User: How does this nanobody sit on its target, Shewanella peptide deformylase?

Target: MTQVQVAAIVTTGAEVLYRQALPVTEFNAALGELARTLMLTMEQASGVGIAAPQIGVSQRLFIVASRPNERYPDAPEMAPLLMVNPELLGHSEETEDGEEGCLSVPGTRLSIARYRWVDARWQDAQGKHHQQRLDGFIARIFQHELDHLDGITLLERIQLQERSPA

Starting design: QVQLVETGGGLVQAGGSLRLSCAASGNISSFHIIGWYRQAPGKQRELVAAILLFDRTVYADSVQGRFTISRDNAKNAVYLQMNSLTPEDTAVYFCNAVFLDEEDPYKVTDYWGQGTQVTVSS

This is the structural model for those sequences.
């Protein structure tokens, strides 16, 4: 029986949240254990996504797992999807504002502009490549988690987006 | 209270270069975000480049590869090196510095300079 436990979620101030995560180069049992830890941690926190830096691991992988919950009652349901070495290949010209919270920024919900759709590429746990256009809330989760891999939290993202006229 | 003063703007021909400077009256190493925005007539103020915590830098897509942001903590200054300028880069450029409250993420304090005009002739 695998002894995979829920990890502590790091919060704002932890250096790992502000660094660029490193690519995954080995698709082995340790990667599988990390993916299970992310899943358990996300599910305990009722999250719709989680990135490895949020549990103190500076590696490029995250989970996208849209489903309805108390924070996002209208979220579309999907099977959880592990994305390793994710890439944003293209995106819509248009953005859409939406409320986002973050497990690493407790008690905060912010209106964040994200692209309406993205063309994403990633690897699964065995290193096989996938590519798909994501849209709507699922695209929003993807972009949110990708920011974590690039050292950007919601607190930075809100300040970097286009500002309203003074 | 922090004051930001931009210098280095002016008129330059397309293909040319300019270096903007932003002098701060406070310790720039204490800001969570410090960087540059620009505003062309009739348009919204848009991000150009910023330095985040741990010297992580971000750039607008339109300037990537042409502009470089840097800072000198000893001089309390932030710089924007602008190369390969085009008329679309014509705008007022503003220095911006942001403090984020550790206990209240909605309590943001930011500071803006007065702006410096950059005009790129074709």

Model: All structures and binding effects here are computational predictions, not measurements. Numbering runs sequentially along each chain, without an antibody scheme. The nanobody's CDRs and framework gather around a target helix bearing L155, E156, Q159, L160 and R163. CDR2 also reaches the target's E15 and Y18, while CDR3 reaches its T108 to L110.

User: Can L52→Q/P105→I be regarded as beneficial for engaging the target?

Model: No, it is predicted to be strongly detrimental. CDR2's L52 packs against the target's E156 and L160, and CDR3's P105 against T108 and L155. With a polar glutamine and without proline's rigidity, no reliable pose emerges, though either substitution could be responsible.

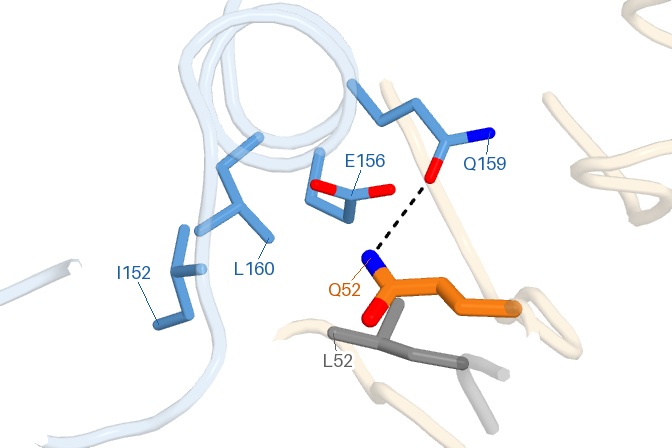
L52→Q near the target's E156 and L160, with the old side chain gray, the new orange and target residues blue. In every panel, a dashed line is a polar contact in that particular model; the text counts only contacts that most of the models share.

User: Imagine L52→G/F54→H/R56→L. How would affinity compare?

Model: Predicted affinity is far lower, with no dependable pose. This CDR2 design removes the leucine side chain, changes the ring lying against the target's E15 and Y18, and gives up R56's hydrogen bond to the target's D150 backbone.

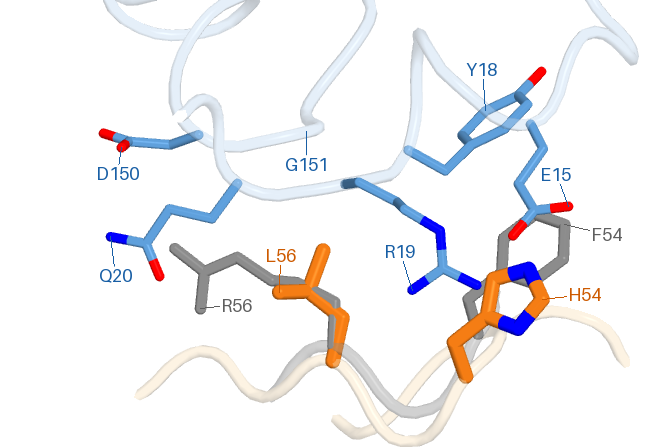
R56→L and F54→H, overlaid on the earlier pose, near the target's E15, Y18 and D150.

User: Y106→F would impair recognition. True?

Model: Not true; predicted recognition stays about steady, and the starting design remains the running best. This CDR3 ring loses its hydrogen bond to the target's R109 backbone and trades L110 for L155, while keeping T108. The new packing may offset the loss.

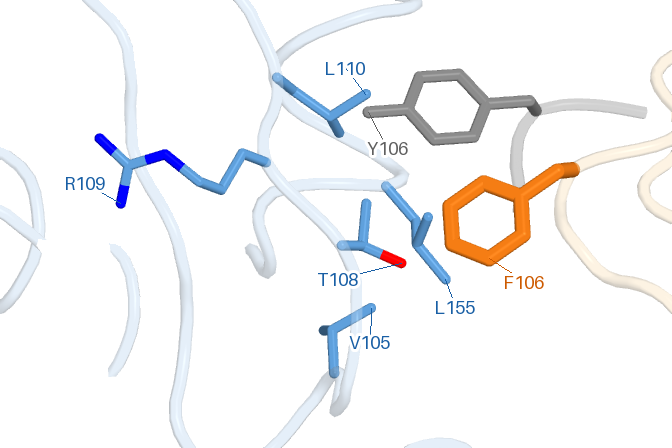
Y106→F beside the target's T108, R109, L110 and L155.

User: Is V108→Y a gain-of-affinity substitution?

Model: Yes, predicted affinity improves, making this the running best. In CDR3, valine touches only the target's Q159, whereas tyrosine also reaches R163, plausibly because a broad ring suits those long side chains. Elsewhere, the binder's H32 gains a hydrogen bond to E156, F54 meets G13 and V98 meets R163, while Y37 loses its hydrogen bond to Q159 and L52 leaves L160.

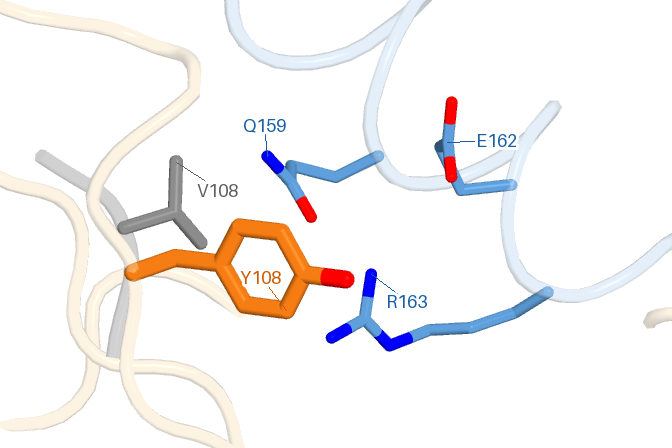
V108→Y beside the target's Q159 and R163.

User: Is L52→Y an upgrade?

Model: No, it is a large predicted downgrade. Leucine rests against the target's E156, and with tyrosine the pose becomes uncertain. This CDR2 site may need leucine's particular shape.

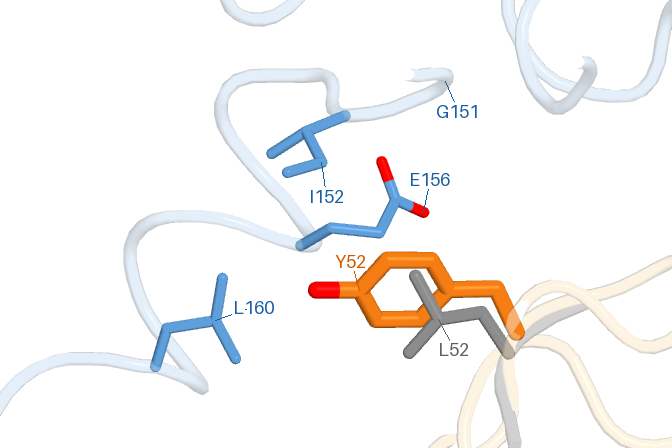
L52→Y near the target's I152, E156 and L160.

User: Is the F54→K design going to bind worse?

Model: Yes, far worse in the prediction, with no convincing pose. Phenylalanine covers the target's G13, E15 and Y18. Lysine could in principle pair with E15, but this patch seems to prefer a flat ring.

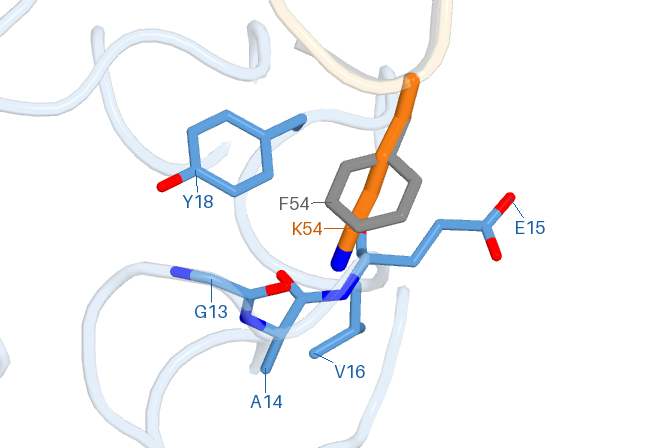
F54→K, overlaid on the earlier pose, near the target's G13, E15 and Y18.

User: Can V98→L be considered beneficial?

Model: No, it is predicted to be very detrimental. This CDR3 side chain shifts from the target's R163 to Q159. The binder's D110 also stops packing on R163 and F54 leaves G13, although Y37 regains its hydrogen bond and Q44 meets E162. The longer side chain may disturb the fit around R163.

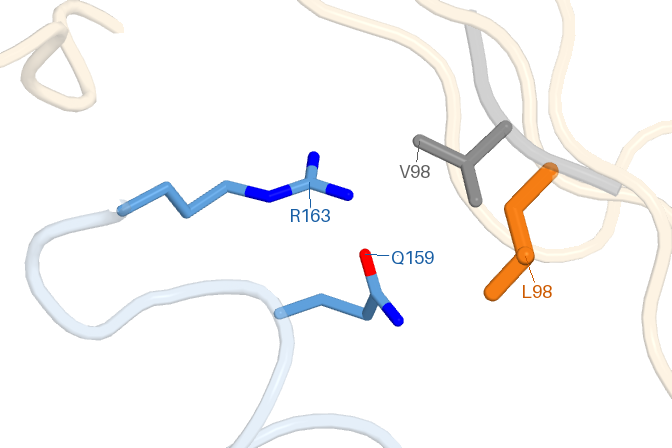
V98→L beside the target's Q159 and R163.

User: Suppose only L52→Y/R56→F separates a design from the running best. How does affinity compare?

Model: It is predicted to be much lower, without a settled pose. Phenylalanine cannot make R56's hydrogen bond to the target's D150, but tyrosine at 52 is already damaging alone, so R56's share is unclear.

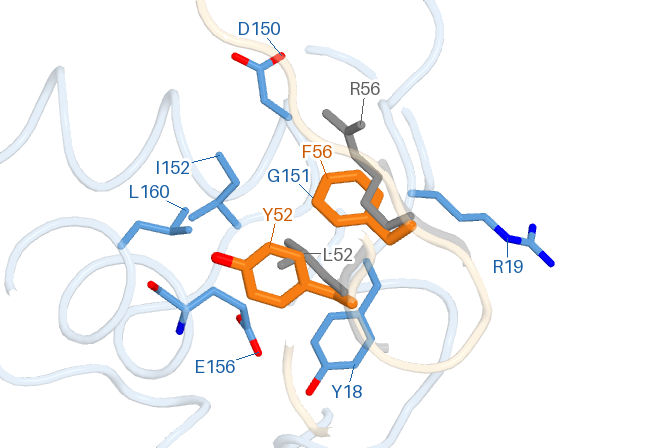
R56→F and L52→Y, overlaid on the earlier pose, near the target's Y18, D150 and E156.

User: A50→S/D110→P would impair recognition. True?

Model: True, predicted recognition is severely impaired, and no pose is trustworthy. CDR2's A50 only grazes the target's L160, while CDR3's D110 forms a salt bridge with R163. Losing that charge pair is the likelier cause, though this design cannot isolate it.

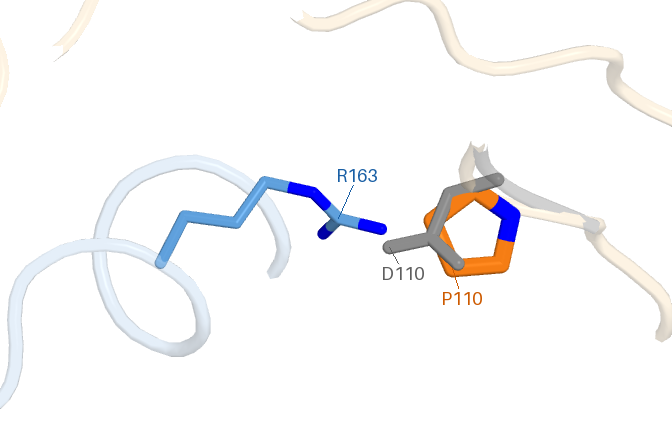
D110→P, overlaid on the earlier pose, near the target's R163.

User: Does F54→K/R56→F/P105→L bring a gain in affinity?

Model: No, predicted affinity drops sharply, leaving no clear pose. In the running best, P105 nestles against the target's T108, L110 and L155, and R56 against Y18, Q20 and D150. However, lysine in place of the ring at 54 could explain the drop by itself.

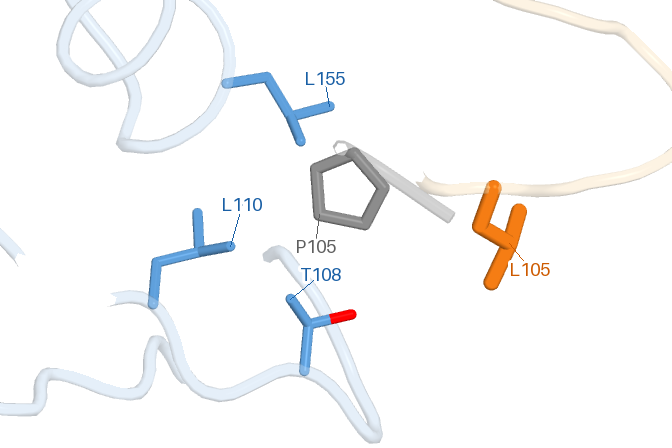
P105→L, overlaid on the earlier pose, near the target's T108, L110 and L155.

User: Is L52→F/R56→M an upgrade?

Model: No, a steep predicted downgrade, with the pose unresolved. Phenylalanine may fit poorly against the target's E156, and methionine lacks arginine's hydrogen-bond donors for D150.

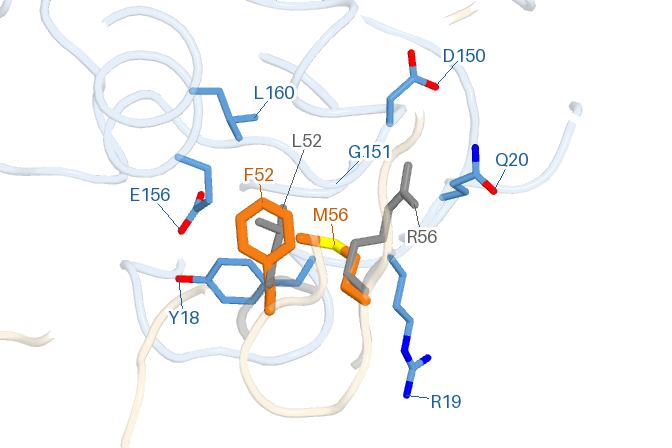
R56→M and L52→F, overlaid on the earlier pose, near the target's Y18, D150 and E156.

User: Will F54→R/V98→Q/Y108→V bind worse?

Model: Yes, it is expected to bind far worse and has no reliable pose. It removes the ring facing the target's E15 and Y18, and changes two CDR3 residues that pack against R163, undoing the earlier gain at 108.

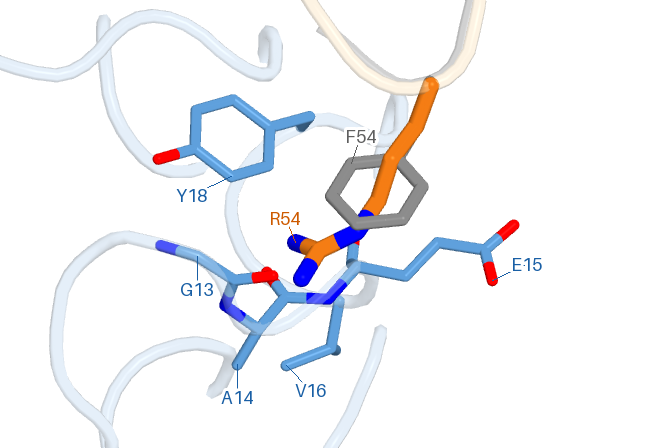
F54→R, overlaid on the earlier pose, near the target's G13, E15 and Y18.

User: Can L53→R/F54→Y be regarded as beneficial?

Model: Yes, it is predicted to be beneficial and becomes the running best. Leucine only packs on the target's Y18; arginine also hydrogen-bonds to it and forms a salt bridge with E156. Tyrosine keeps a ring against E15 and Y18 but leaves G13. The binder's Y37 and R45 gain hydrogen bonds, while H32 loses one and V98 and D110 lose packing on R163. The new charge pair plausibly helps, but neither substitution is tested alone.

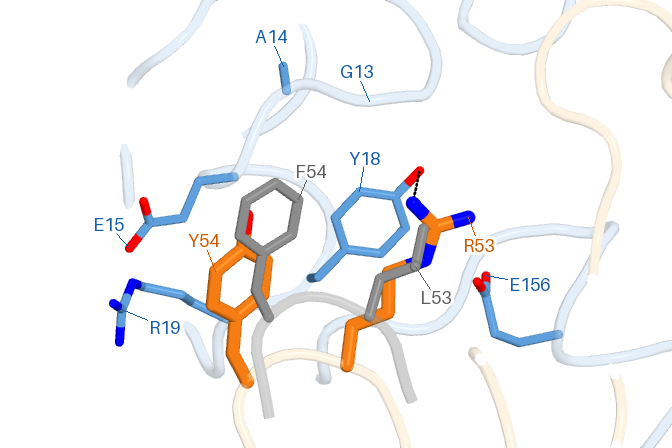
F54→Y and L53→R beside the target's E15, Y18 and E156.

User: Picture the running best with Y54→K/E102→N/P105→M. How would affinity compare?

Model: It is far lower in the prediction, and the pose is in doubt. In CDR3, E102 merely brushes the target's T12 and G13, while P105 rests on the target's V105 and T108. Losing the ring at 54 is again a plausible cause.

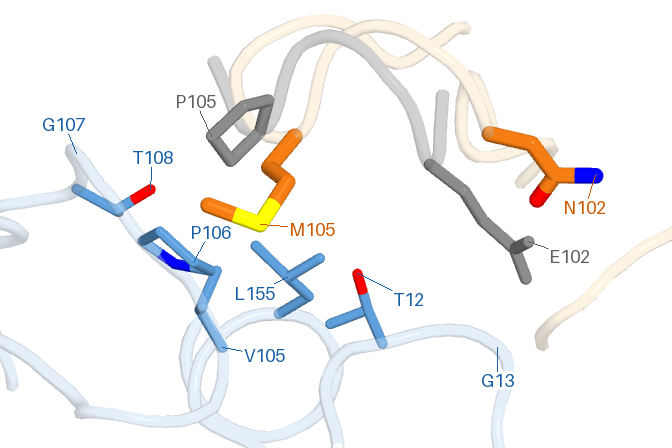
P105→M and E102→N, overlaid on the earlier pose, near the target's T12, G13, V105 and T108.

User: I34→L/L100→I/E103→D would impair recognition. True?

Model: Not true; predicted recognition improves, giving a new running best. CDR3's I100 keeps leucine's contact with the target's L155 and adds Q159. Position 34 in CDR1 and 103 in CDR3 make no lasting target contact before or after. The binder's L47 gains a backbone hydrogen bond to S164 and V98 returns to R163, while Y37 loses its bond to Q159. Isoleucine's branching may suit the helix, but indirect effects of the other two remain possible.

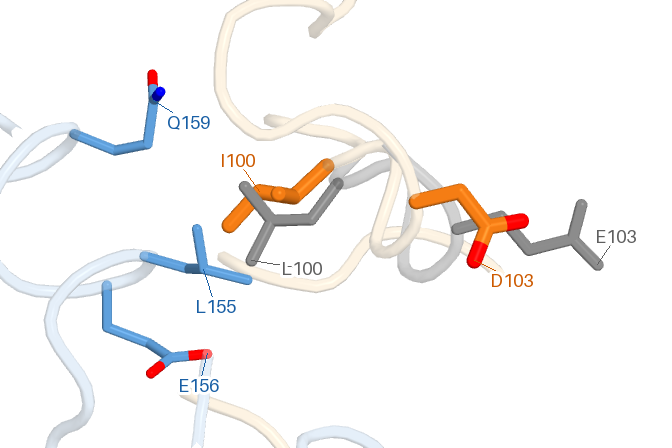
L100→I and E103→D with the target's L155, E156 and Q159.

User: Does A50→V/Y54→W/V98→I gain affinity?

Model: No, it greatly reduces predicted affinity. V50 now packs on the target's L160, W54 adds R19, and I98 keeps Q159 and R163. Yet the binder loses R53's salt bridge to E156 and the hydrogen bonds from R45 and L47 to R163 and S164. The added bulk may push these polar partners apart.

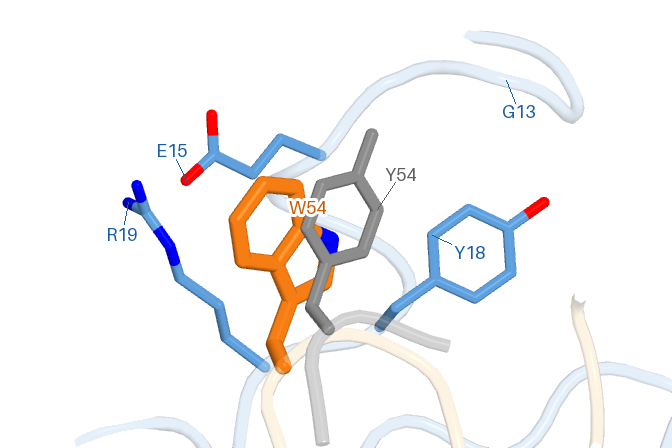
Y54→W beside the target's E15, Y18 and R19.

User: Is D110→Y an upgrade?

Model: No, a major predicted downgrade. The salt bridge to the target's R163 disappears, and the nanobody adopts a different pose with the tyrosine against the target's Y18. This suggests that the aspartate helps fix the binder's orientation.

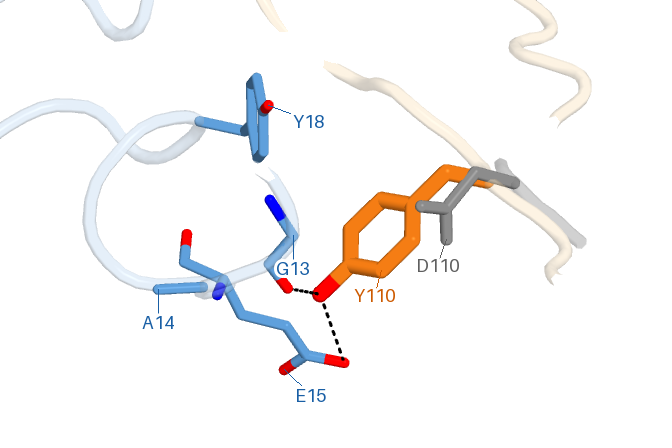
D110→Y near the target's E15 and Y18, with the old binder overlaid on the new pose.

User: Is L52→N/I100→M going to bind worse?

Model: Yes, modelled binding is much worse, with no credible pose. A small polar residue replaces the leucine against the target's E156, and a flexible chain replaces the isoleucine against L155 and Q159. Either could contribute.

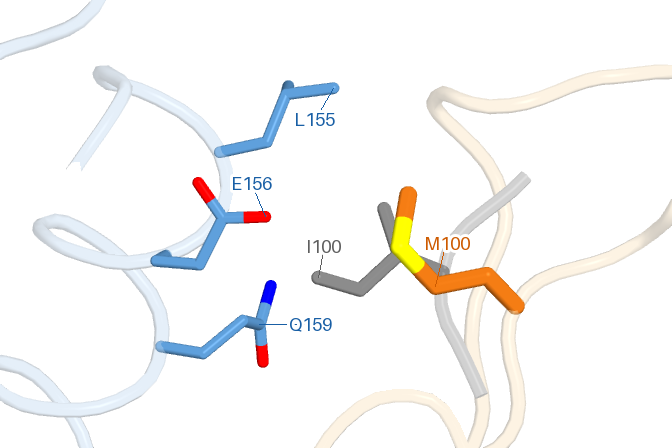
I100→M, overlaid on the earlier pose, near the target's L155, E156 and Q159.

User: Which design is best overall?

Model: The one carrying I34→L/L53→R/F54→Y/L100→I/E103→D/V108→Y. It is predicted to bind far better than the start, with a confidently modelled interface.

Final design: QVQLVETGGGLVQAGGSLRLSCAASGNISSFHILGWYRQAPGKQRELVAAILRYDRTVYADSVQGRFTISRDNAKNAVYLQMNSLTPEDTAVYFCNAVFIDEDDPYKYTDYWGQGTQVTVSS

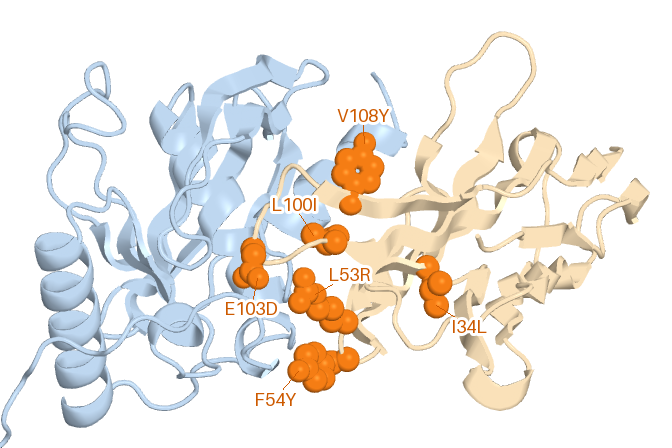
The whole final complex, with the target pale blue, the binder pale orange and side chains that differ from the start as orange spheres.

User: What does this target want from a binder?

Model: The predictions favor covering the target's helix from L155 to R163 with the binder's leucine at 52, valine at 98, isoleucine at 100 and tyrosine at 108. Charge pairs flank that packing: the binder's R53 with the target's E156, and D110 with R163. The target's E15 and Y18 suit phenylalanine or tyrosine at binder position 54, and position 106 accepts either ring. R56 and P105 look worth keeping, though neither is changed alone.

The predictions argue against tyrosine at 52 or 110, lysine at 54 and leucine at 98. Every design replacing L52 fares badly, and extra bulk is best avoided where it may cost a salt bridge or hydrogen bonds.